The target is a LysR family transcriptional regulator from Enterobacterales.

Target sequence: MLKYGGCLDLWQQVFGISPARGFVMELKWFEDFLSVSHCYSFTRAASERNITQSALSRRIRQLEEWLGVVLFDRKTYPIRLTPEGEEFLHVAHATVFSMTRLRRSFRAKAHETDVTV

Starting minibinder sequence: PSLAELAAAFAKDPDDEKVQKKLFKALVKELNKYVKEMREYAKKMEKEFKKAKTAKSKRIIVKGALFFFGVAMQELANQ

Modelled complex:
């Protein structure tokens, strides 16, 4: 069983990453971005991601705030990436691809210790 | 045998020395694959960083890389 809290503090010290309240970054935020970028639509991307459009939009805005840039031009129809969004597209694609490969090694459901009978 | 199968066999009989050796060797192999993937990601981000022309683009790349390594280390620790 892994110890909680201690890893987070060490990680913050070494890499300077701090999950702020309401800004717990997860891989799904990168996947949300990729969905919107491919769908050109928050509504379609929300359906693809199996969440509400308002939740998807909020996560994307939190991602934009975290990066300090605007990723989508919401004033056009269909929506489109900004130049910063195009750069993040490369980053998000690499991040999701590599994380998916990393997770296959250690995320297998190898065994649960179970009390039976 | 997969890592999952070896871990299950280990849980069934933790003192089986054949299973111990096979599991440890598999763990080392998987850790080396993990490190290799992290290194490959770092190379991709370094290439993007060198191509980036603006401070904003560089910030995007650095933040993505810090996130990736943060999550990768957290995921490894949770296994």
């Amino acid at each position: 069983m892994l110890k909680y809290g201690g890893c987070l503090d060490l990680w913050q010290q070494v890499f300077g990453i701090s999950p702020a309240r309401g800004f717990v970054m997860e891989l799904k935020w990168f996947e949300d971005f990729l969905s919107v970028s491919h769908c050109y639509s928050f509504t379609r991307a929300a359906s693809e991601r199996n969440i509400t459009q308002s939740a998807l939009s909020r996560r994307i805005r939190q991602l934009e705030e975290w990066l300090g840039v605007v990723l989508f031009d919401r004033k056009t129809y269909p929506i489109r990436l900004t130049p910063e969004g195009e750069e993040f597209l490369h980053v998000a694609h690499a991040t999701v691809f590599s994380m998916t490969r990393l997770r296959r090694s250690f995320r297998a459901k190898a065994h649960e210790t179970d009390v039976t009978v | 045998p997969s890592l999952a199968e070896l871990a299950a066999a280990f849980a069934k009989d933790p003192d089986d020395e054949k299973v111990q050796k096979k599991l440890f060797k598999a763990l080392v192999k998987e850790l080396n694959k993990y490190v290799k993937e992290m290194r490959e990601y770092a190379k991709k981000m370094e290439k993007e960083f060198k191509k980036a022309k603006t401070a904003k683009s560089k910030r995007i790349i650095v933040k993505g890389a810090l996130f990736f390594f943060g999550v990768a280390m957290q995921e490894l620790a949770n296994q």

Every structure and outcome here comes from computational prediction, with nothing measured in a lab.

Q: Binder Ile61 rests against target Glu87 and Val91. Is I61V predicted to weaken or strengthen binding?

A: Neither; it's about steady. The shorter valine keeps Glu87 but gives up Val91, and binder Leu76 leaves target Phe106, apparently at little cost. The starting design remains the parent, the one edited until a candidate beats it.

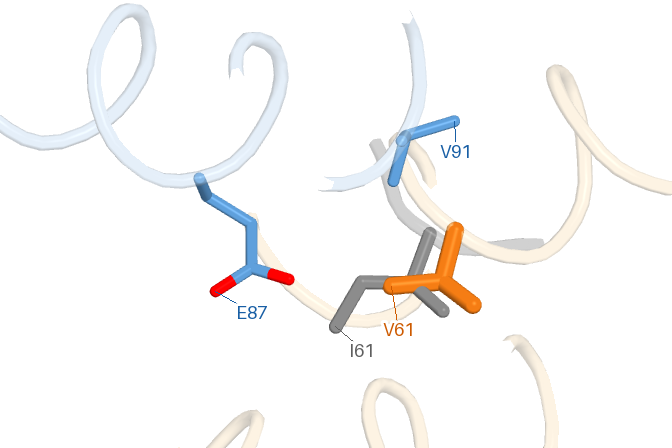
I61V beside target Glu87 and Val91, with the old side chain gray, the new one orange and target residues blue. In every panel, a dashed line is a polar contact in that particular model; the text follows the consensus of the predictions, so the two can differ.

Q: Binder Glu75 forms a salt bridge with target Arg103, while Leu3 has no steady partner. Could you tell me whether L3N + E75R improves predicted affinity?

A: No, predicted affinity drops, and the binder's placement becomes uncertain. Arginine at 75 may repel Arg103, though neither edit is tested alone.

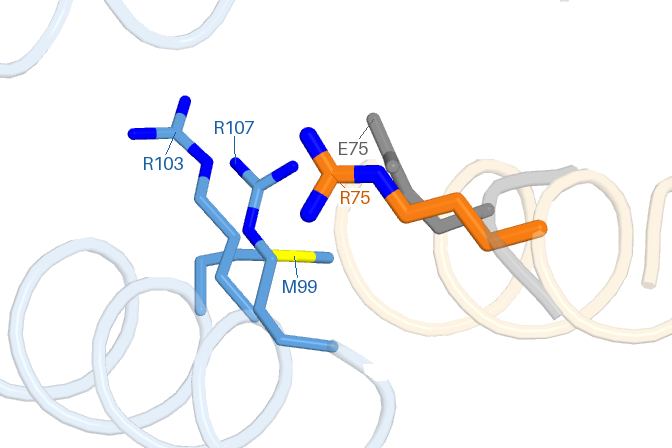
E75R with target Met99, Arg103 and Arg107.

Q: Binder Glu37 lies against target Ser98, Arg101 and Leu102, hydrogen-bonding to the serine and salt-bridging to the arginine. Does E37S enhance modelled binding?

A: No, it reduces modelled binding, and no reliable pose emerges. Serine is probably too short to cover this patch.

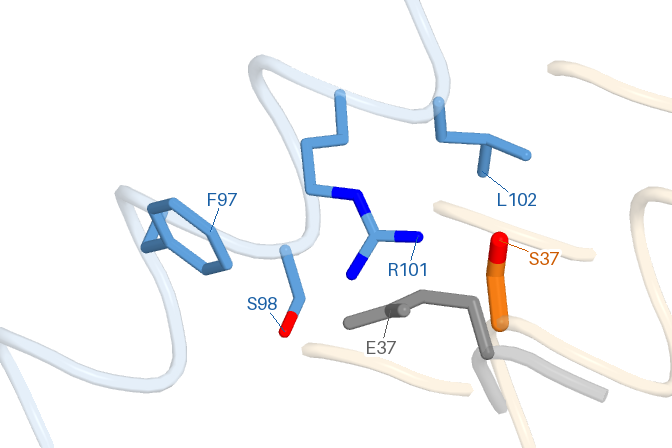
E37S with target Ser98, Arg101 and Leu102.

Q: Binder Glu37 holds that same patch, Ser57 touches target Glu87, and Ala72 grazes target Met99 and Leu102. Is E37M + S57D + A72T expected to weaken or strengthen binding?

A: It weakens predicted binding and leaves the pose unresolved. Aspartate may repel Glu87, and methionine cannot form a salt bridge, but the effects cannot be separated.

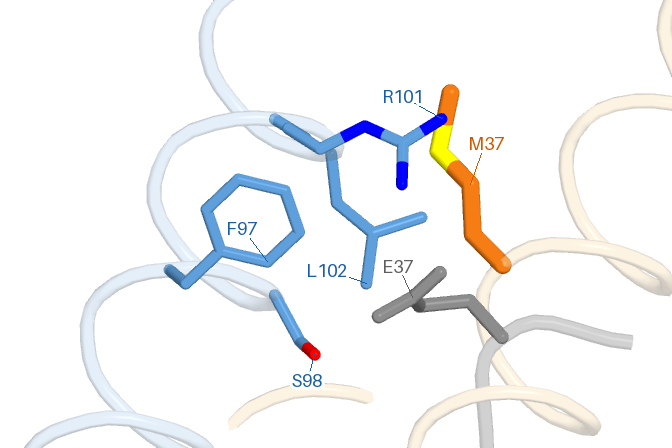
E37M with target Ser98, Arg101 and Leu102.

Q: Binder Glu48 touches target His90 and sits near the likewise negative target Glu87; binder Ala8 makes no lasting contact. Could you say whether A8K + E48R improves computed affinity?

A: Yes, computed affinity improves, and this candidate becomes the parent. Arg48 keeps His90 and forms a salt bridge with Glu87, which binder Ile60 now touches too. Turning repulsion into attraction is the likely reason, although Lys8, still without a partner, could contribute.

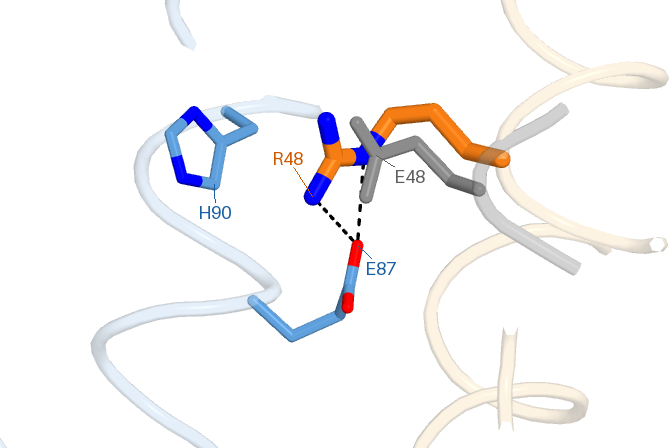
E48R with target Glu87 and His90.

Q: Binder Lys63 lies along target Trp66 and Leu67, hydrogen-bonding to the Trp66 backbone. Binder Phe68 nestles among target Thr95, Ser98, Met99 and Leu102. Does K63E + F68E enhance predicted binding?

A: No, it sharply reduces predicted binding, with no dependable pose. Putting a charge into the largely nonpolar site of Phe68 is probably costly, as may be losing the lysine's hydrogen bond.

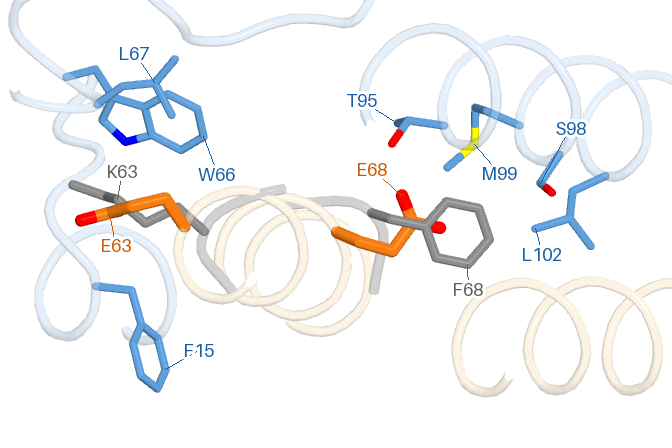
K63E + F68E laid onto the parent's pose, with target Trp66, Leu67, Thr95, Met99 and Leu102.

Q: With binder Lys63 bonded to the backbone of target Trp66, does K63E alone weaken or strengthen modelled binding?

A: It weakens modelled binding, though less than the pair does, suggesting that F68E adds its own harm. Glu63 still touches target Trp66 and Leu67 but cannot donate the hydrogen bond. Binder Arg59 also loses its bond to the target Gly68 backbone, and binder Phe67 leaves Trp66, so the lysine may anchor its neighbours.

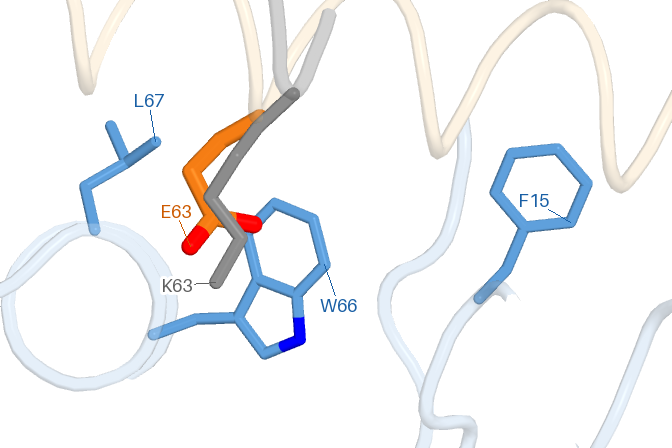
K63E with target Phe15, Trp66 and Leu67.

Q: Binder Phe67 sits among target Met25, Glu26, Leu27, Phe30, Trp66 and Thr95. Binder Leu66 meets target Trp11 and Phe15, while Lys8 has no steady contact. Would you tell me whether K8E + L66I + F67L improves predicted affinity?

A: No, predicted affinity drops. Ile66 adds target Ile17, and binder Leu67 and Val71 reach target Phe23, but of the ring's partners Leu67 retains only Glu26 and Phe30. An underfilled pocket is plausible, though the other edits may share the blame.

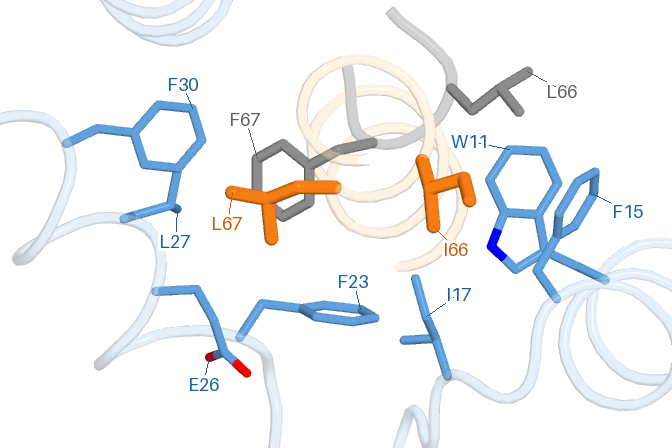
L66I + F67L with target Trp11, Phe15, Ile17, Phe23, Glu26 and Phe30.

Q: Binder Glu37 engages target Ser98, Arg101 and Leu102. Does E37L enhance computed binding?

A: No, computed binding is essentially unaltered, and the parent stays. Leucine loses the polar bonds but still leans on Arg101 and Leu102, while binder Glu40 takes up the salt bridge. Packing at 37 may matter more than charge.

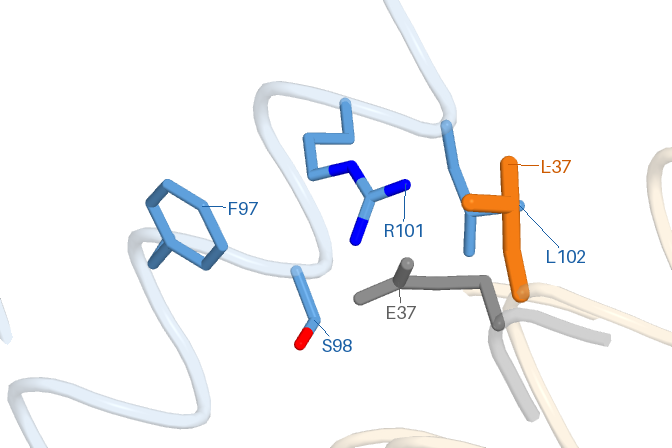
E37L with target Ser98, Arg101 and Leu102.

Q: Binder Ala72 only brushes target Met99 and Leu102. Is A72M predicted to weaken or strengthen binding?

A: Neither; it's about steady, so the edit is left behind. Methionine settles against both residues, yet the added contact brings no evident benefit.

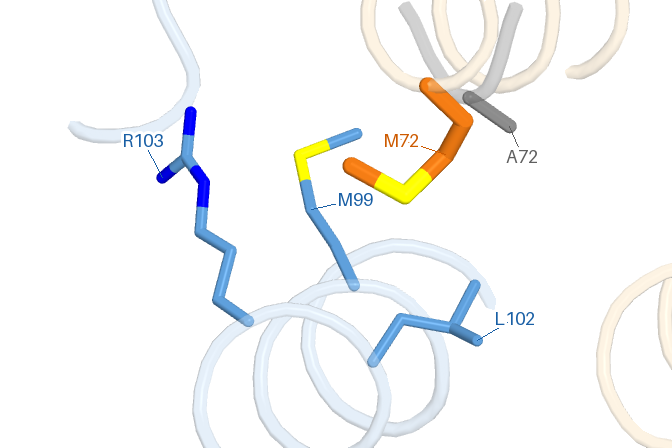
A72M with target Met99, Leu102 and Arg103.

Q: Binder Glu37 pairs with target Arg101, Ile61 touches target Glu87, and Phe67 fills the pocket around target Phe30. Could you tell me whether E37D + I61P + F67M improves modelled affinity?

A: No, modelled affinity drops steeply. Asp37 keeps only the salt bridge, Pro61 moves to target Val91, and Met67 misses target Met25 and Thr95. Proline probably disturbs its helix, but thinner packing at 37 and 67 may also count.

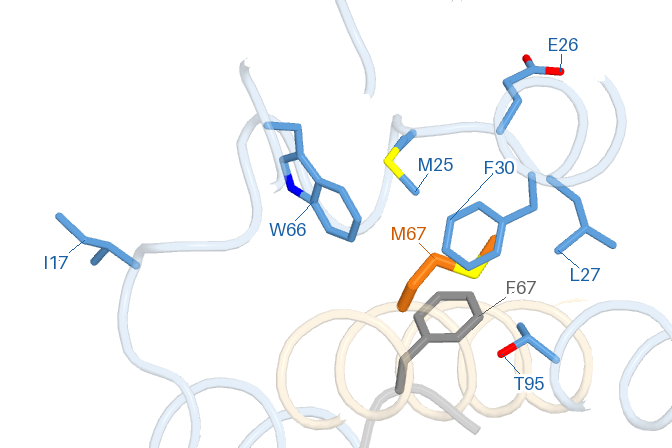
F67M with target Met25, Glu26, Leu27, Phe30, Trp66 and Thr95.

Q: Binder Ala7 has no consistent contact with the target. Does A7Q enhance predicted binding?

A: Yes, it enhances predicted binding and joins the parent. Gln7 has no steady partner either, so the contacts do not explain the gain.

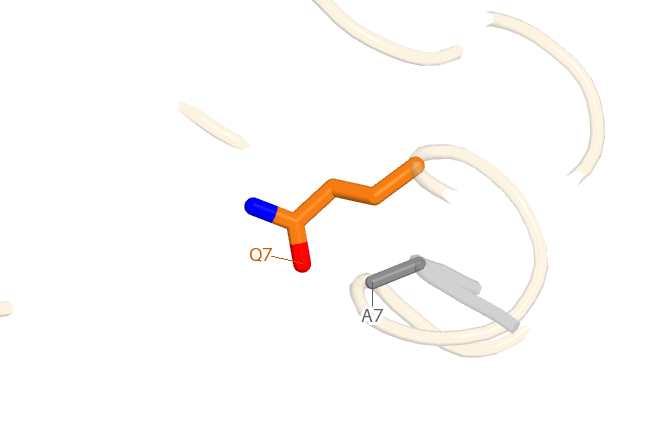
A7Q, with no target residue near enough to draw.

Q: Binder Tyr41 covers target Ala94, Thr95 and Ser98, hydrogen-bonding to Thr95, and binder Lys63 bonds to the target Trp66 backbone. Does Y41M + K63D weaken or strengthen computed binding?

A: It greatly weakens computed binding, and the binder cannot be placed with confidence. Neither new side chain can donate a hydrogen bond, so two anchors may fail together.

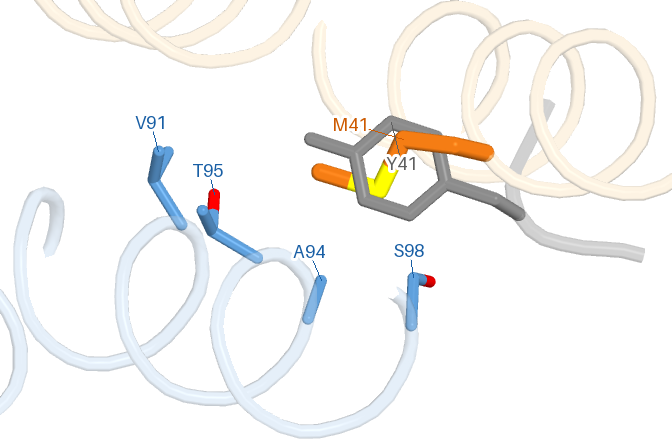
Y41M with target Val91, Ala94, Thr95 and Ser98.

Q: Binder Lys63 holds target Trp66 and Leu67, and binder Glu75 pairs with target Arg103. Would you say whether K63E + E75Q improves predicted affinity?

A: No, predicted affinity drops. Glu63 retains only Leu67. Gln75 still touches Arg103 but trades the salt bridge for a hydrogen bond to the target Leu102 backbone. K63E, already harmful alone, could account for the decline.

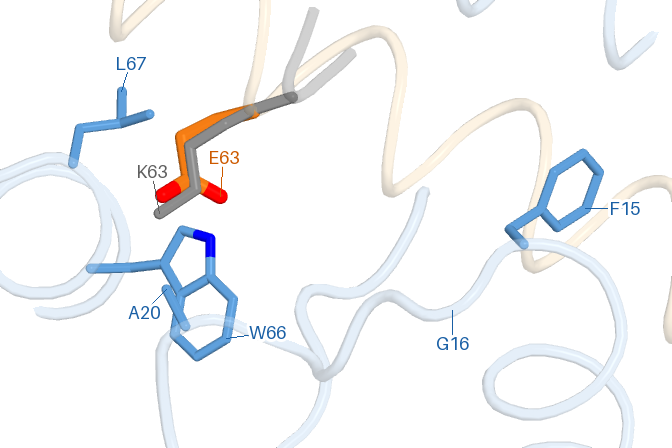
K63E with target Phe15, Trp66 and Leu67.

Q: Binder Leu66 touches target Phe15, Gly70 skims target Trp11, and Ala77 has no regular partner. Does L66I + G70Q + A77E enhance modelled binding?

A: Yes, it enhances modelled binding, and all three edits enter the parent. Ile66 keeps Phe15, Gln70 reaches target Leu8 and Gln12, and Glu77 meets target Leu2. The pose shifts, bringing binder Leu3 onto target Trp11 and binder Gln7 onto target Val14.

In exchange, binder Tyr34 leaves target Leu102 and Phe106, binder Glu37 loses its bond to target Ser98, and binder Lys36 nears the likewise positive target Arg101. Wider coverage of the target's N-terminal region probably outweighs these costs, though no single edit can be credited.

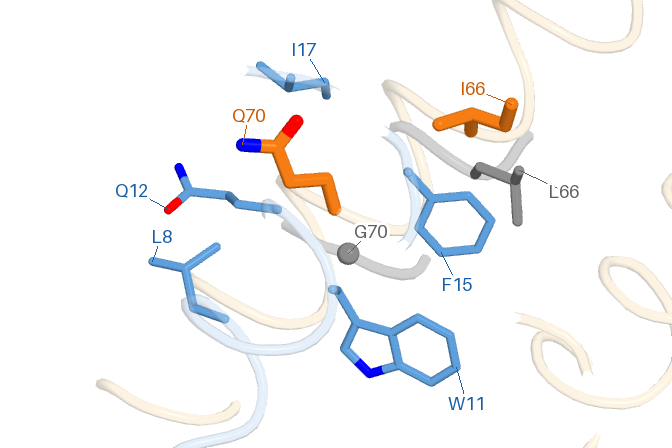
L66I + G70Q with target Leu8, Trp11, Gln12 and Phe15.

Q: Binder Glu37 now rests on target Arg101 and Leu102. Is E37Y expected to weaken or strengthen binding?

A: It severely weakens predicted binding. Tyrosine keeps both partners, but binder Leu3 moves from target Trp11 to Phe106, and binder Gln7 leaves target Val14. The bulky ring may disrupt the parent's new arrangement.

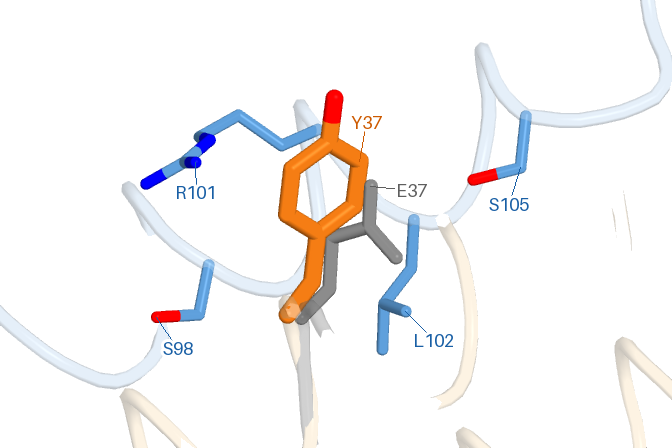
E37Y with target Ser98, Arg101, Leu102 and Ser105.

Q: Binder Met45 touches target Val91; Phe68 meets target Thr95, Ser98 and Met99; and Leu76 lies against target Tyr4 and Phe106. Could you tell me whether M45F + F68Y + L76F improves computed affinity?

A: No, computed affinity falls a long way. Phe45 adds target Ala94, and Tyr68 adds target Leu102 and a hydrogen bond to Ser98, but Phe76 loses Tyr4. The pose shifts, parting binder Leu3 and Gln7 from target Trp11 and Val14. The combined bulk may buy local contacts at the expense of overall fit.

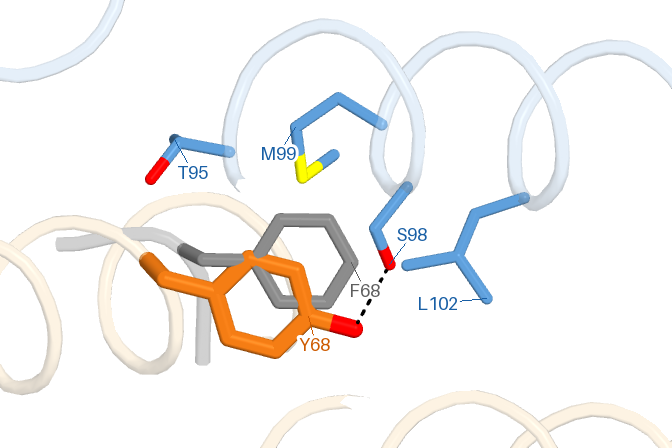
F68Y with target Thr95, Ser98, Met99 and Leu102.

The best design carries A7Q + A8K + E48R + L66I + G70Q + A77E. Its interface is confidently modelled, and it is predicted to bind far better than the starting design.

Final sequence: PSLAELQKAFAKDPDDEKVQKKLFKALVKELNKYVKEMREYAKKMEKRFKKAKTAKSKRIIVKGAIFFFQVAMQELENQ

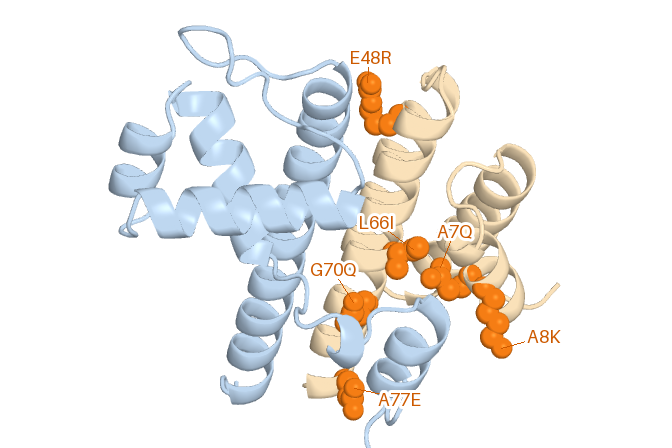
The final complex, with the target pale blue, the binder pale orange and side chains changed from the start as orange spheres.

The predictions favor a nonpolar binder core: Phe67 in the pocket of target Leu27, Phe30 and Trp66, Phe68 against target Thr95 and Met99, and Ile60 against target Val69 and Phe88. Around it they favor hydrogen-bond donors, most clearly binder Lys63 for the target Trp66 backbone and probably binder Tyr41 for target Thr95.

They also appear to favor complementary charges, with binder Arg48 facing target Glu87, Glu40 facing target Arg101 and Glu75 facing target Arg103. Binder position 37 suits a medium-sized side chain such as glutamate or leucine. Glutamine is favored at binder position 7, as is the combination of Ile66, Gln70 and Glu77 along the target's N-terminal region.

The predictions argue against acidic residues at binder positions 63 and 68, and against serine or tyrosine at 37. Less certainly, because these edits come in groups, they discourage losing the ring at 67, reversing the charge at 75, placing proline in the helix at 61, and enlarging several packed side chains at once.